User: The target is a TfoX/Sxy family protein from Stappia, or possibly one domain of it: MTVGATLEWLSEQLEILGPLRIKRMFGGAGLFASDVMFALEIDGAAYFKVDDATRPDFEAAGSEPFIYRTKVRTVATSYWRVPDHLLDEPDELVEWGGRALAAARREAAAKPAKKRKRKSEE

The starting binder is a nanobody: QVQLQQSGGGLVQAGGSLRLSCAASGRLSDDYVMGWFRQAPGKEREFVGGIAAGLGLITYADSVRGRFTISRDDAKATVYLQMNSLKPEDTAVYYCATNRNGYLFTGAQDYDIWGQGTQVTVSS

Co-folded model of the target and the binder:
């Protein structure tokens, strides 16, 4: 199985961002910093987490979101294709990876903790 | 912490069917995941299939696609694995598993809550 080979390479390029883990999932693999996923591999293509703050950069680079289709719905995900030229630009790849991690962390911080007791939410 | 109680299994002839159950001890979240794994003697646990409730996704490993069906009864907090057209190579201990992350991982090491296991033996 070759799933995750792109993320293995990407994890090596992005190791300056901190300890990273690759976890296999149906359809692909995810790249995690602690419990936060910020990159995704599907069919050998890498995708970075995008939010409103970073989306203009991806649009300007001609990127597009990964679209997930089921029998009943189509969902444009918040993971956008890593522009191909970054794969040959190590310093810039780290910058874009850092933006993806920041976007993923902003999203995680905005969500309520699933394991918090009701009374202990702040 | 949720606990998973498995039932079903047993001995069956090739071509036969069995249904496995995996009951959670408490309410499952709207976005729960449940993976099914199996482990043949001397081998590692391998992904059989699973459900990601939040995505409306049910999926299967290629080796069982078309023969196994996953279904659920949310009122009973139970997930089922219907196994049809069983082959001797399906002989294994079957496990259900879940995790706190809500991702349907295919690697067993990424699950932290496991059922106790149910033996399935398919005779030729």
């Amino acid at each position: 199985m070759t799933v995750g080979a792109t993320l293995e390479w990407l994890s090596e390029q992005l190791e300056i961002l901190g300890p990273l883990r690759i976890k296999r999932m149906f359809g692909g693999a995810g790249l995690f910093a602690s419990d936060v996923m910020f990159a995704l591999e599907i069919d050998g293509a890498a995708y970075f987490k995008v939010d409103d703050a970073t989306r203009p950069d991806f649009e300007a680079a001609g990127s597009e979101p990964f679209i997930y289709r089921t029998k009943v719905r189509t969902v444009a995900t918040s993971y956008w294709r890593v522009p191909d030229h970054l794969l040959d630009e190590p310093d810039e790849l780290v910058e874009w990876g850092g933006r993806a991690l920041a976007a993923a962390r902003r999203e995680a911080a905005a969500k309520p903790a699933k394991k918090r007791k009701r009374k202990s939410e702040e | 912490q949720v606990q998973l109680q498995q039932s079903g299994g047993g001995l069956v002839q090739a071509g036969g069917s069995l249904r496995l159950s995996c009951a959670a001890s408490g309410r499952l979240s709207d976005d729960y995941v449940m993976g099914w794994f199996r482990q043949a003697p001397g081998k590692e646990r391998e992904f059989v299939g699973g459900i990601a409730a939040g995505l409306g996704l049910i999926t299967y490993a290629d080796s069982v696609r078309g023969r196994f069906t996953i279904s659920r009864d949310d009122a009973k907090a139970t997930v089922y694995l219907q196994m049809n057209s069983l082959k001797p190579e399906d002989t294994a201990v079957y496990y259900c598993a879940t995790n706190r992350n809500g991702y349907l991982f295919t690697g067993a090491q990424d699950y932290d809550i496991w059922g106790q296991g149910t033996q399935v033996t398919v005779s030729s």

Which part of the target is in play?

Model: The site takes in the target's strand residues Lys23, Arg24, Met25, Phe32, Met37 and Tyr68, along with its loop residues Phe26, Asp35, Thr70 and Arg73. Both chains are numbered sequentially, without an antibody numbering scheme. All structures here are predicted, and each outcome is computed from them rather than measured.

User: Taking the starting nanobody as the current lead, what does D31Y in CDR1 do?

Model: The modelled interaction gets weaker. The binder's Asp31 only grazes Lys114 in the target's basic C-terminal tail, whereas Tyr31 rests against Arg118. The new contact brings no benefit, perhaps because it costs a negative charge near so many positive ones.

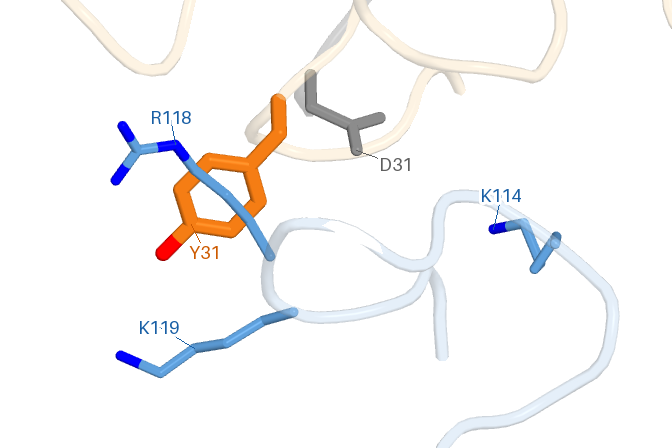
D31Y beside the target's Lys114, Arg118 and Lys119, with the old side chain in gray, the new one in orange and target residues in blue. Only one of the repeated predictions is pictured each time, with dashes for its possible hydrogen bonds; a bond that most other predictions lack is treated as absent in the text.

User: And T106F, in CDR3?

Model: This mutation is predicted to be strongly deleterious. Thr106 forms a backbone-to-backbone hydrogen bond with the target's Arg24 and nestles against Met25 and Phe26. With phenylalanine there, no reliable binding arrangement emerges. A bulky ring probably cannot fit where the two backbones come so close.

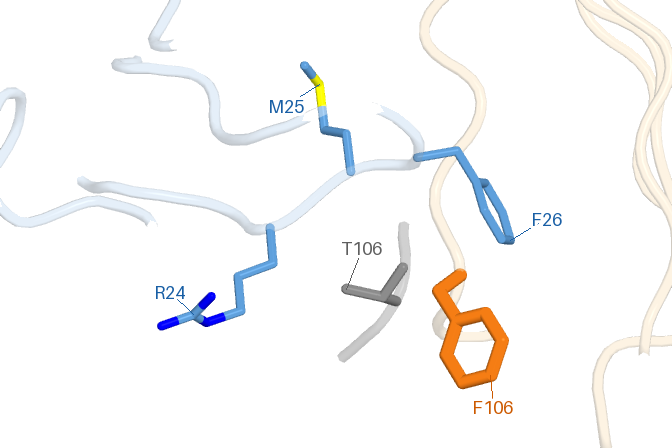
T106F with the target's Arg24, Met25 and Phe26.

User: How does D31E compare with the current lead?

Model: It is predicted to be neutral. Glu31 gives up aspartate's faint touch on the target's Lys114 and finds no lasting partner, so that contact seems dispensable. Since glutamate is tolerated and tyrosine is not, charge may count for more here than direct contact.

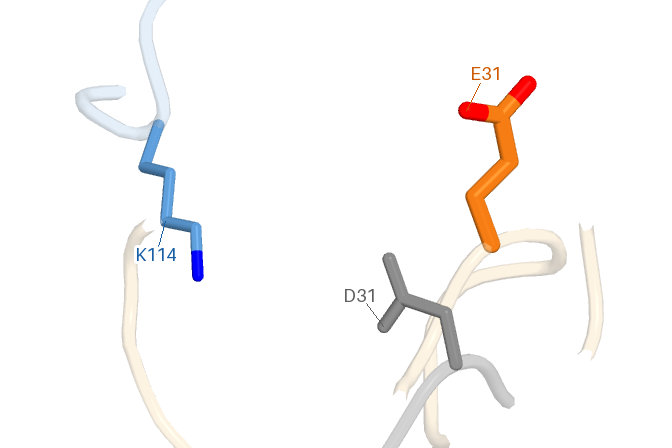
D31E near the target's Lys114.

User: What happens with L55P in CDR2?

Model: The mutant has a weaker modelled interaction. Leu55 brushes the target's Thr70 and Arg73, while Pro55 brushes only Arg73, and the nanobody shifts on the target. Such light contacts explain little, but proline restricts the backbone and may reshape the loop.

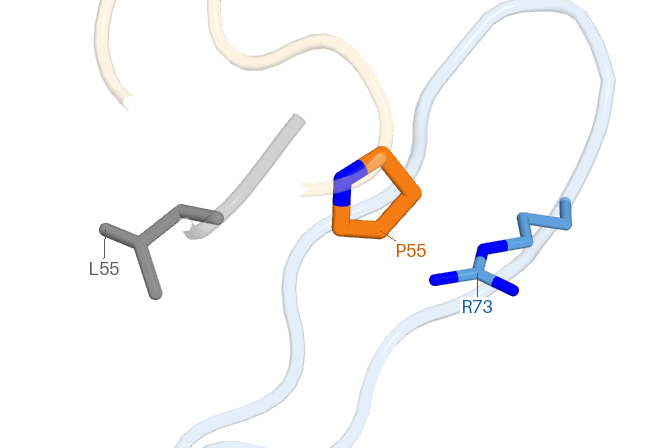
L55P near the target's Arg73, with the old binder laid onto the new pose.

User: What about F105S in CDR3?

Model: The modelled interaction becomes much weaker. The binder's Phe105 lies against the target's Lys23, Met25 and Phe32, and the serine mutant has no dependable pose. Methionine, phenylalanine and the hydrocarbon stem of lysine offer a greasy surface, which a small polar side chain presumably leaves uncovered.

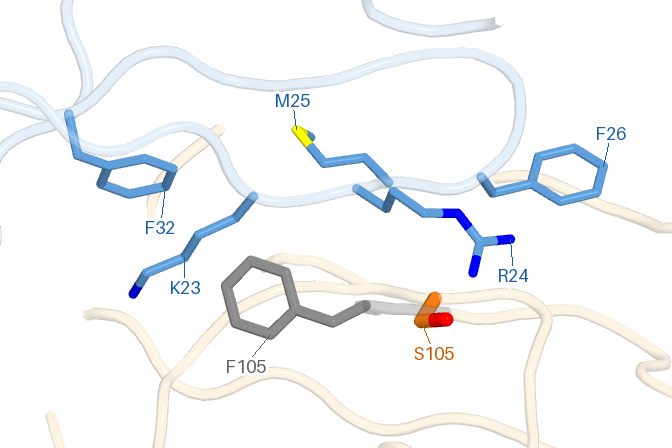
F105S among the target's Lys23, Arg24, Met25, Phe26 and Phe32.

User: How does T106R fare?

Model: The prediction is that it is highly deleterious. Threonine's backbone bond to the target's Arg24 and its fit against Met25 and Phe26 give way to a complex that cannot be modelled with confidence. Arginine is long and charged, and likely suits this close, nonpolar spot poorly.

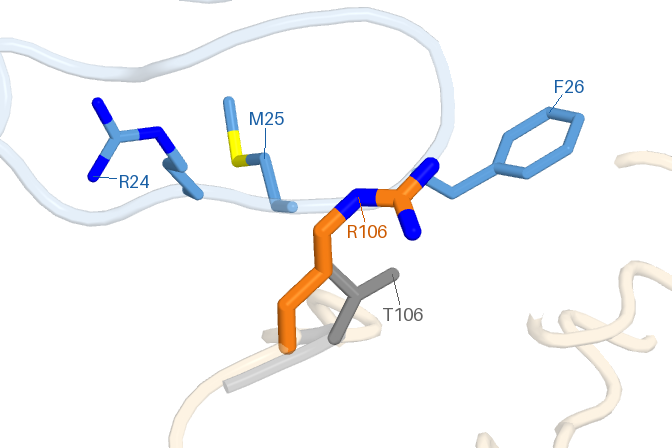
T106R alongside the target's Arg24, Met25 and Phe26.

User: What is the effect of Y103L, also in CDR3?

Model: The modelled interaction stays about the same. Tyr103 sits on the target's Met25, Phe32 and Met37. Leu103 keeps both methionines but loses Phe32, and the pose moves. This suggests that hydrophobic bulk matters more here than the ring or its hydroxyl. Tyr103 stays in the current lead.

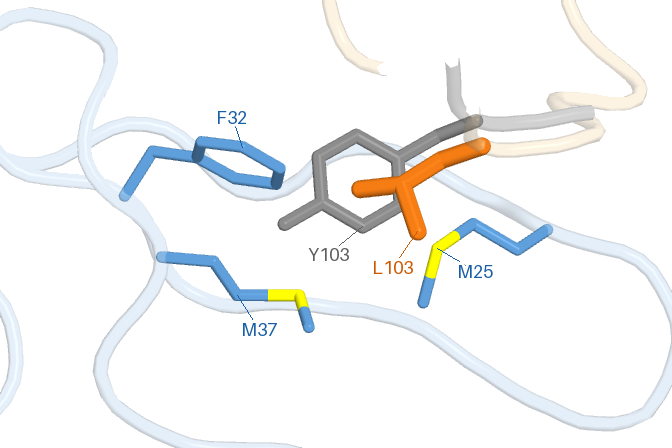
Y103L with the target's Met25, Phe32 and Met37.

User: And F105L?

Model: This one is predicted to be neutral. Leu105 retains phenylalanine's contacts with the target's Lys23 and Met25, though not with Phe32. Set beside the serine mutant, it implies that the position needs a sizeable nonpolar side chain, aromatic or otherwise. The current lead keeps Phe105.

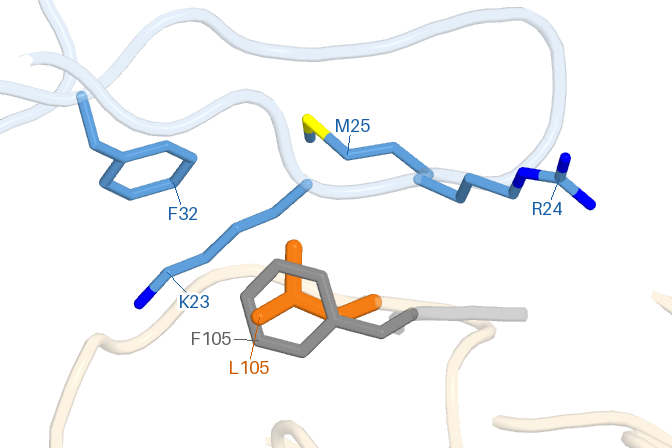
F105L with the target's Lys23, Arg24, Met25 and Phe32.

User: What does T106D do?

Model: It makes the modelled interaction far weaker. Where threonine pairs with the target's Arg24 backbone and touches Met25 and Phe26, aspartate yields no trustworthy pose. Aspartate is small, so bulk cannot explain all three substitutions. The position probably needs a residue that is both compact and uncharged, and threonine's branched shape may also favor an extended, strand-like backbone.

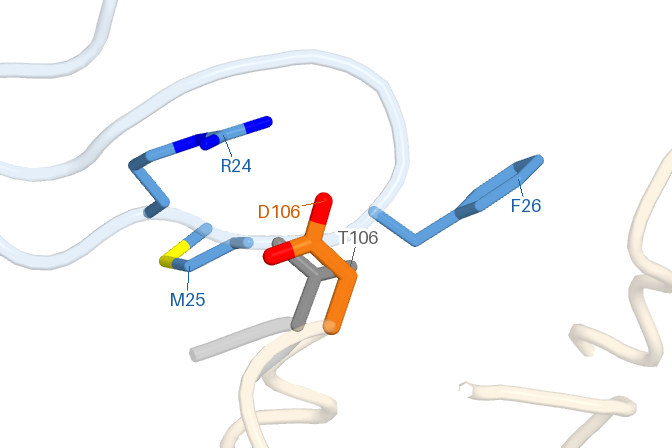
T106D next to the target's Arg24, Met25 and Phe26.

User: How about Y103D?

Model: A strongly deleterious effect is predicted. Tyrosine covers the target's Met25, Phe32 and Met37, but the aspartate mutant has no convincing placement. Leucine is tolerated here, so the likely problem is trading a hydrophobic side chain for a charge that is costly to bury.

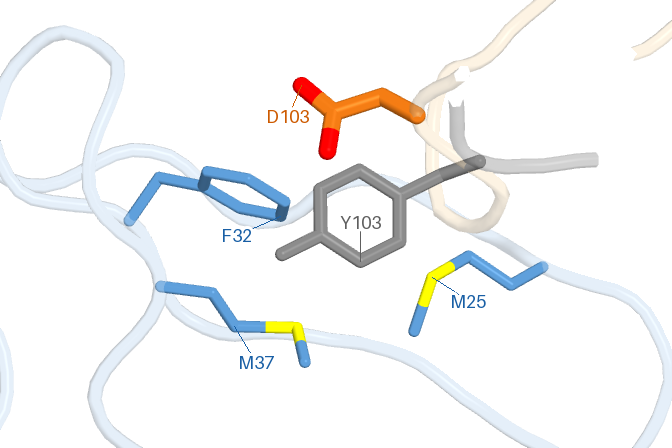
Y103D with the target's Met25, Phe32 and Met37, the mutant being laid onto the earlier design's pose.

User: What comes of R100E in CDR3?

Model: The modelled interaction is essentially unchanged. The binder's Arg100 leans on the target's Lys115, putting two positive charges close together. Glu100 removes that pairing but hardly reaches Lys115, and the binder repositions. Relieved repulsion and lost packing may cancel, or this contact with the tail may simply matter little.

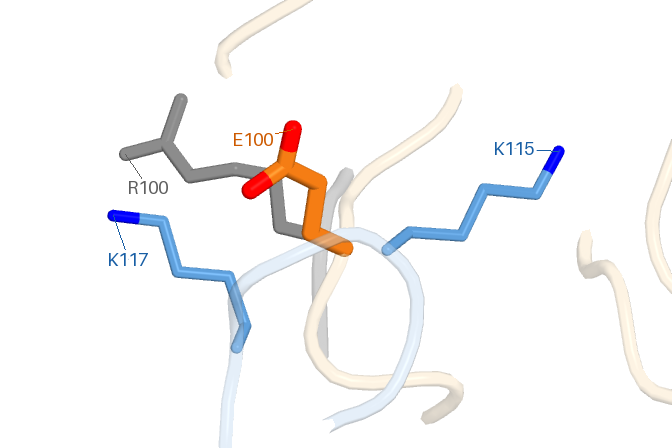
R100E near the target's Lys115 and Lys117.

User: And A52N in CDR2?

Model: It is predicted to be neutral. Neither Ala52 nor Asn52 makes a consistent contact with the target, so although the pose shifts, the added amide has no evident partner. The starting nanobody remains the current lead.

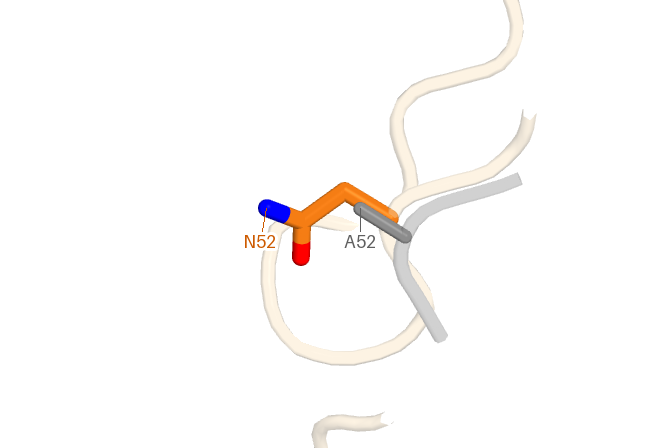
A52N, with no target residue close enough to be drawn.

User: What about G107D in CDR3?

Model: The modelled interaction gets stronger, and this mutant becomes the current lead. Gly107 and Asp107 both just skim the target's Arg24, while elsewhere the binder's Arg100 gains a contact with Lys117. These contacts do not clearly explain the gain. A negative charge near Arg24 may help, or replacing glycine may steady the loop, but no salt bridge appears at this position.

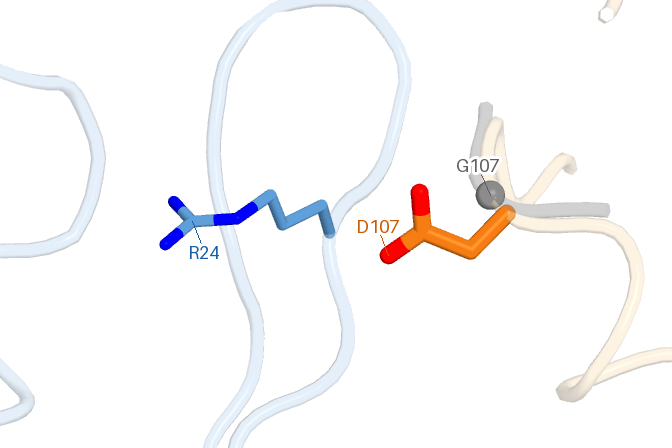
G107D beside the target's Arg24.

User: With Asp107 in place, what does Q109E in CDR3 do?

Model: The mutation is predicted to be neutral and is not kept. Neither Gln109 nor Glu109 holds a steady contact with the target. The pose shifts and the binder's Arg100 loses its contact with Lys117, at no apparent cost. Extra negative charge does not seem to help just anywhere on this loop.

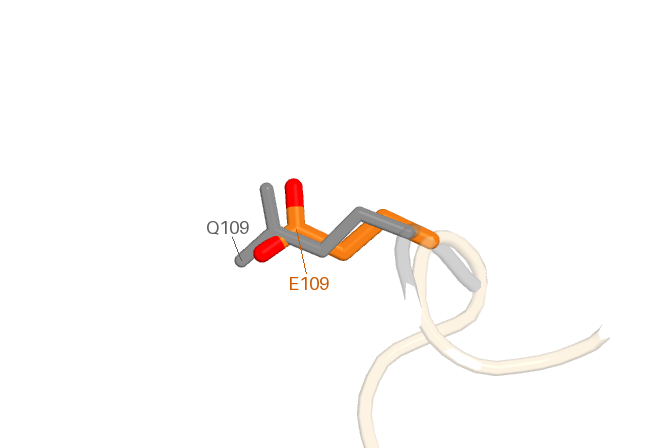
Q109E, with no target residue near enough to be shown.

User: How does N101L in CDR3 compare with the current lead?

Model: It is predicted to be beneficial and is carried forward with G107D. Asn101 hydrogen-bonds to the backbone of the target's Asp35, whereas Leu101 presses against Asp35 and Phe32. Elsewhere, the binder's Arg100 loses its contact with Lys117, and its Asp110 loses a salt bridge with Arg21. Extending the nonpolar cover over Phe32 plausibly outweighs those losses.

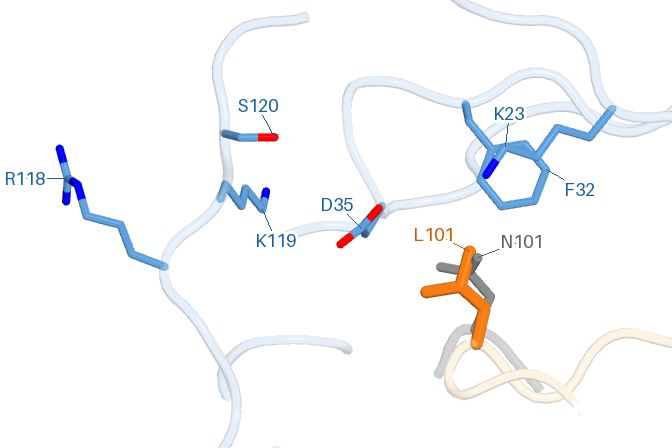
N101L with the target's Lys23, Phe32, Asp35, Arg118, Lys119 and Ser120.

User: Which design comes out best overall?

Model: The double mutant with G107D and N101L, whose modelled interaction is far stronger than that of the starting nanobody: QVQLQQSGGGLVQAGGSLRLSCAASGRLSDDYVMGWFRQAPGKEREFVGGIAAGLGLITYADSVRGRFTISRDDAKATVYLQMNSLKPEDTAVYYCATNRLGYLFTDAQDYDIWGQGTQVTVSS

Its interface is predicted with confidence, and its Asp107 now rests against the target's Arg24.

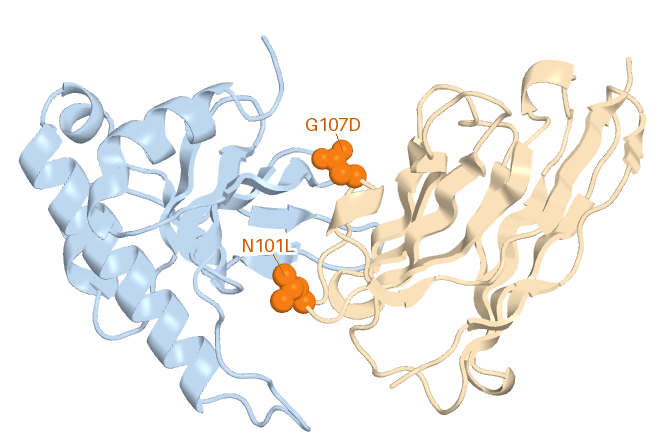
The final complex, with the target in pale blue, the binder in pale orange and the side chains that differ from the start as orange spheres.

User: So what does this target want from a binder?

Model: The predictions favor a CDR3 that runs along the target's strand, with the backbones of the binder's Leu104 and Thr106 hydrogen-bonded to those of Phe26 and Arg24. Around that pairing, they favor hydrophobic side chains over the target's Met25, Phe32 and Met37, with leucine at binder position 101, tyrosine or leucine at 103, and phenylalanine or leucine at 105. Threonine is the preferred residue at 106, and aspartate at 107.

In support, the binder's Asp110 meets the target's Lys23, and its Thr59 meets Phe26. In CDR2, Leu55 lies against the target's Tyr68, and the Gly54 backbone hydrogen-bonds to Arg73.

The predictions argue most strongly against bulky or charged residues at binder position 106, aspartate at 103 and serine at 105. They also disfavor proline at 55 and tyrosine at 31, where either acidic residue serves.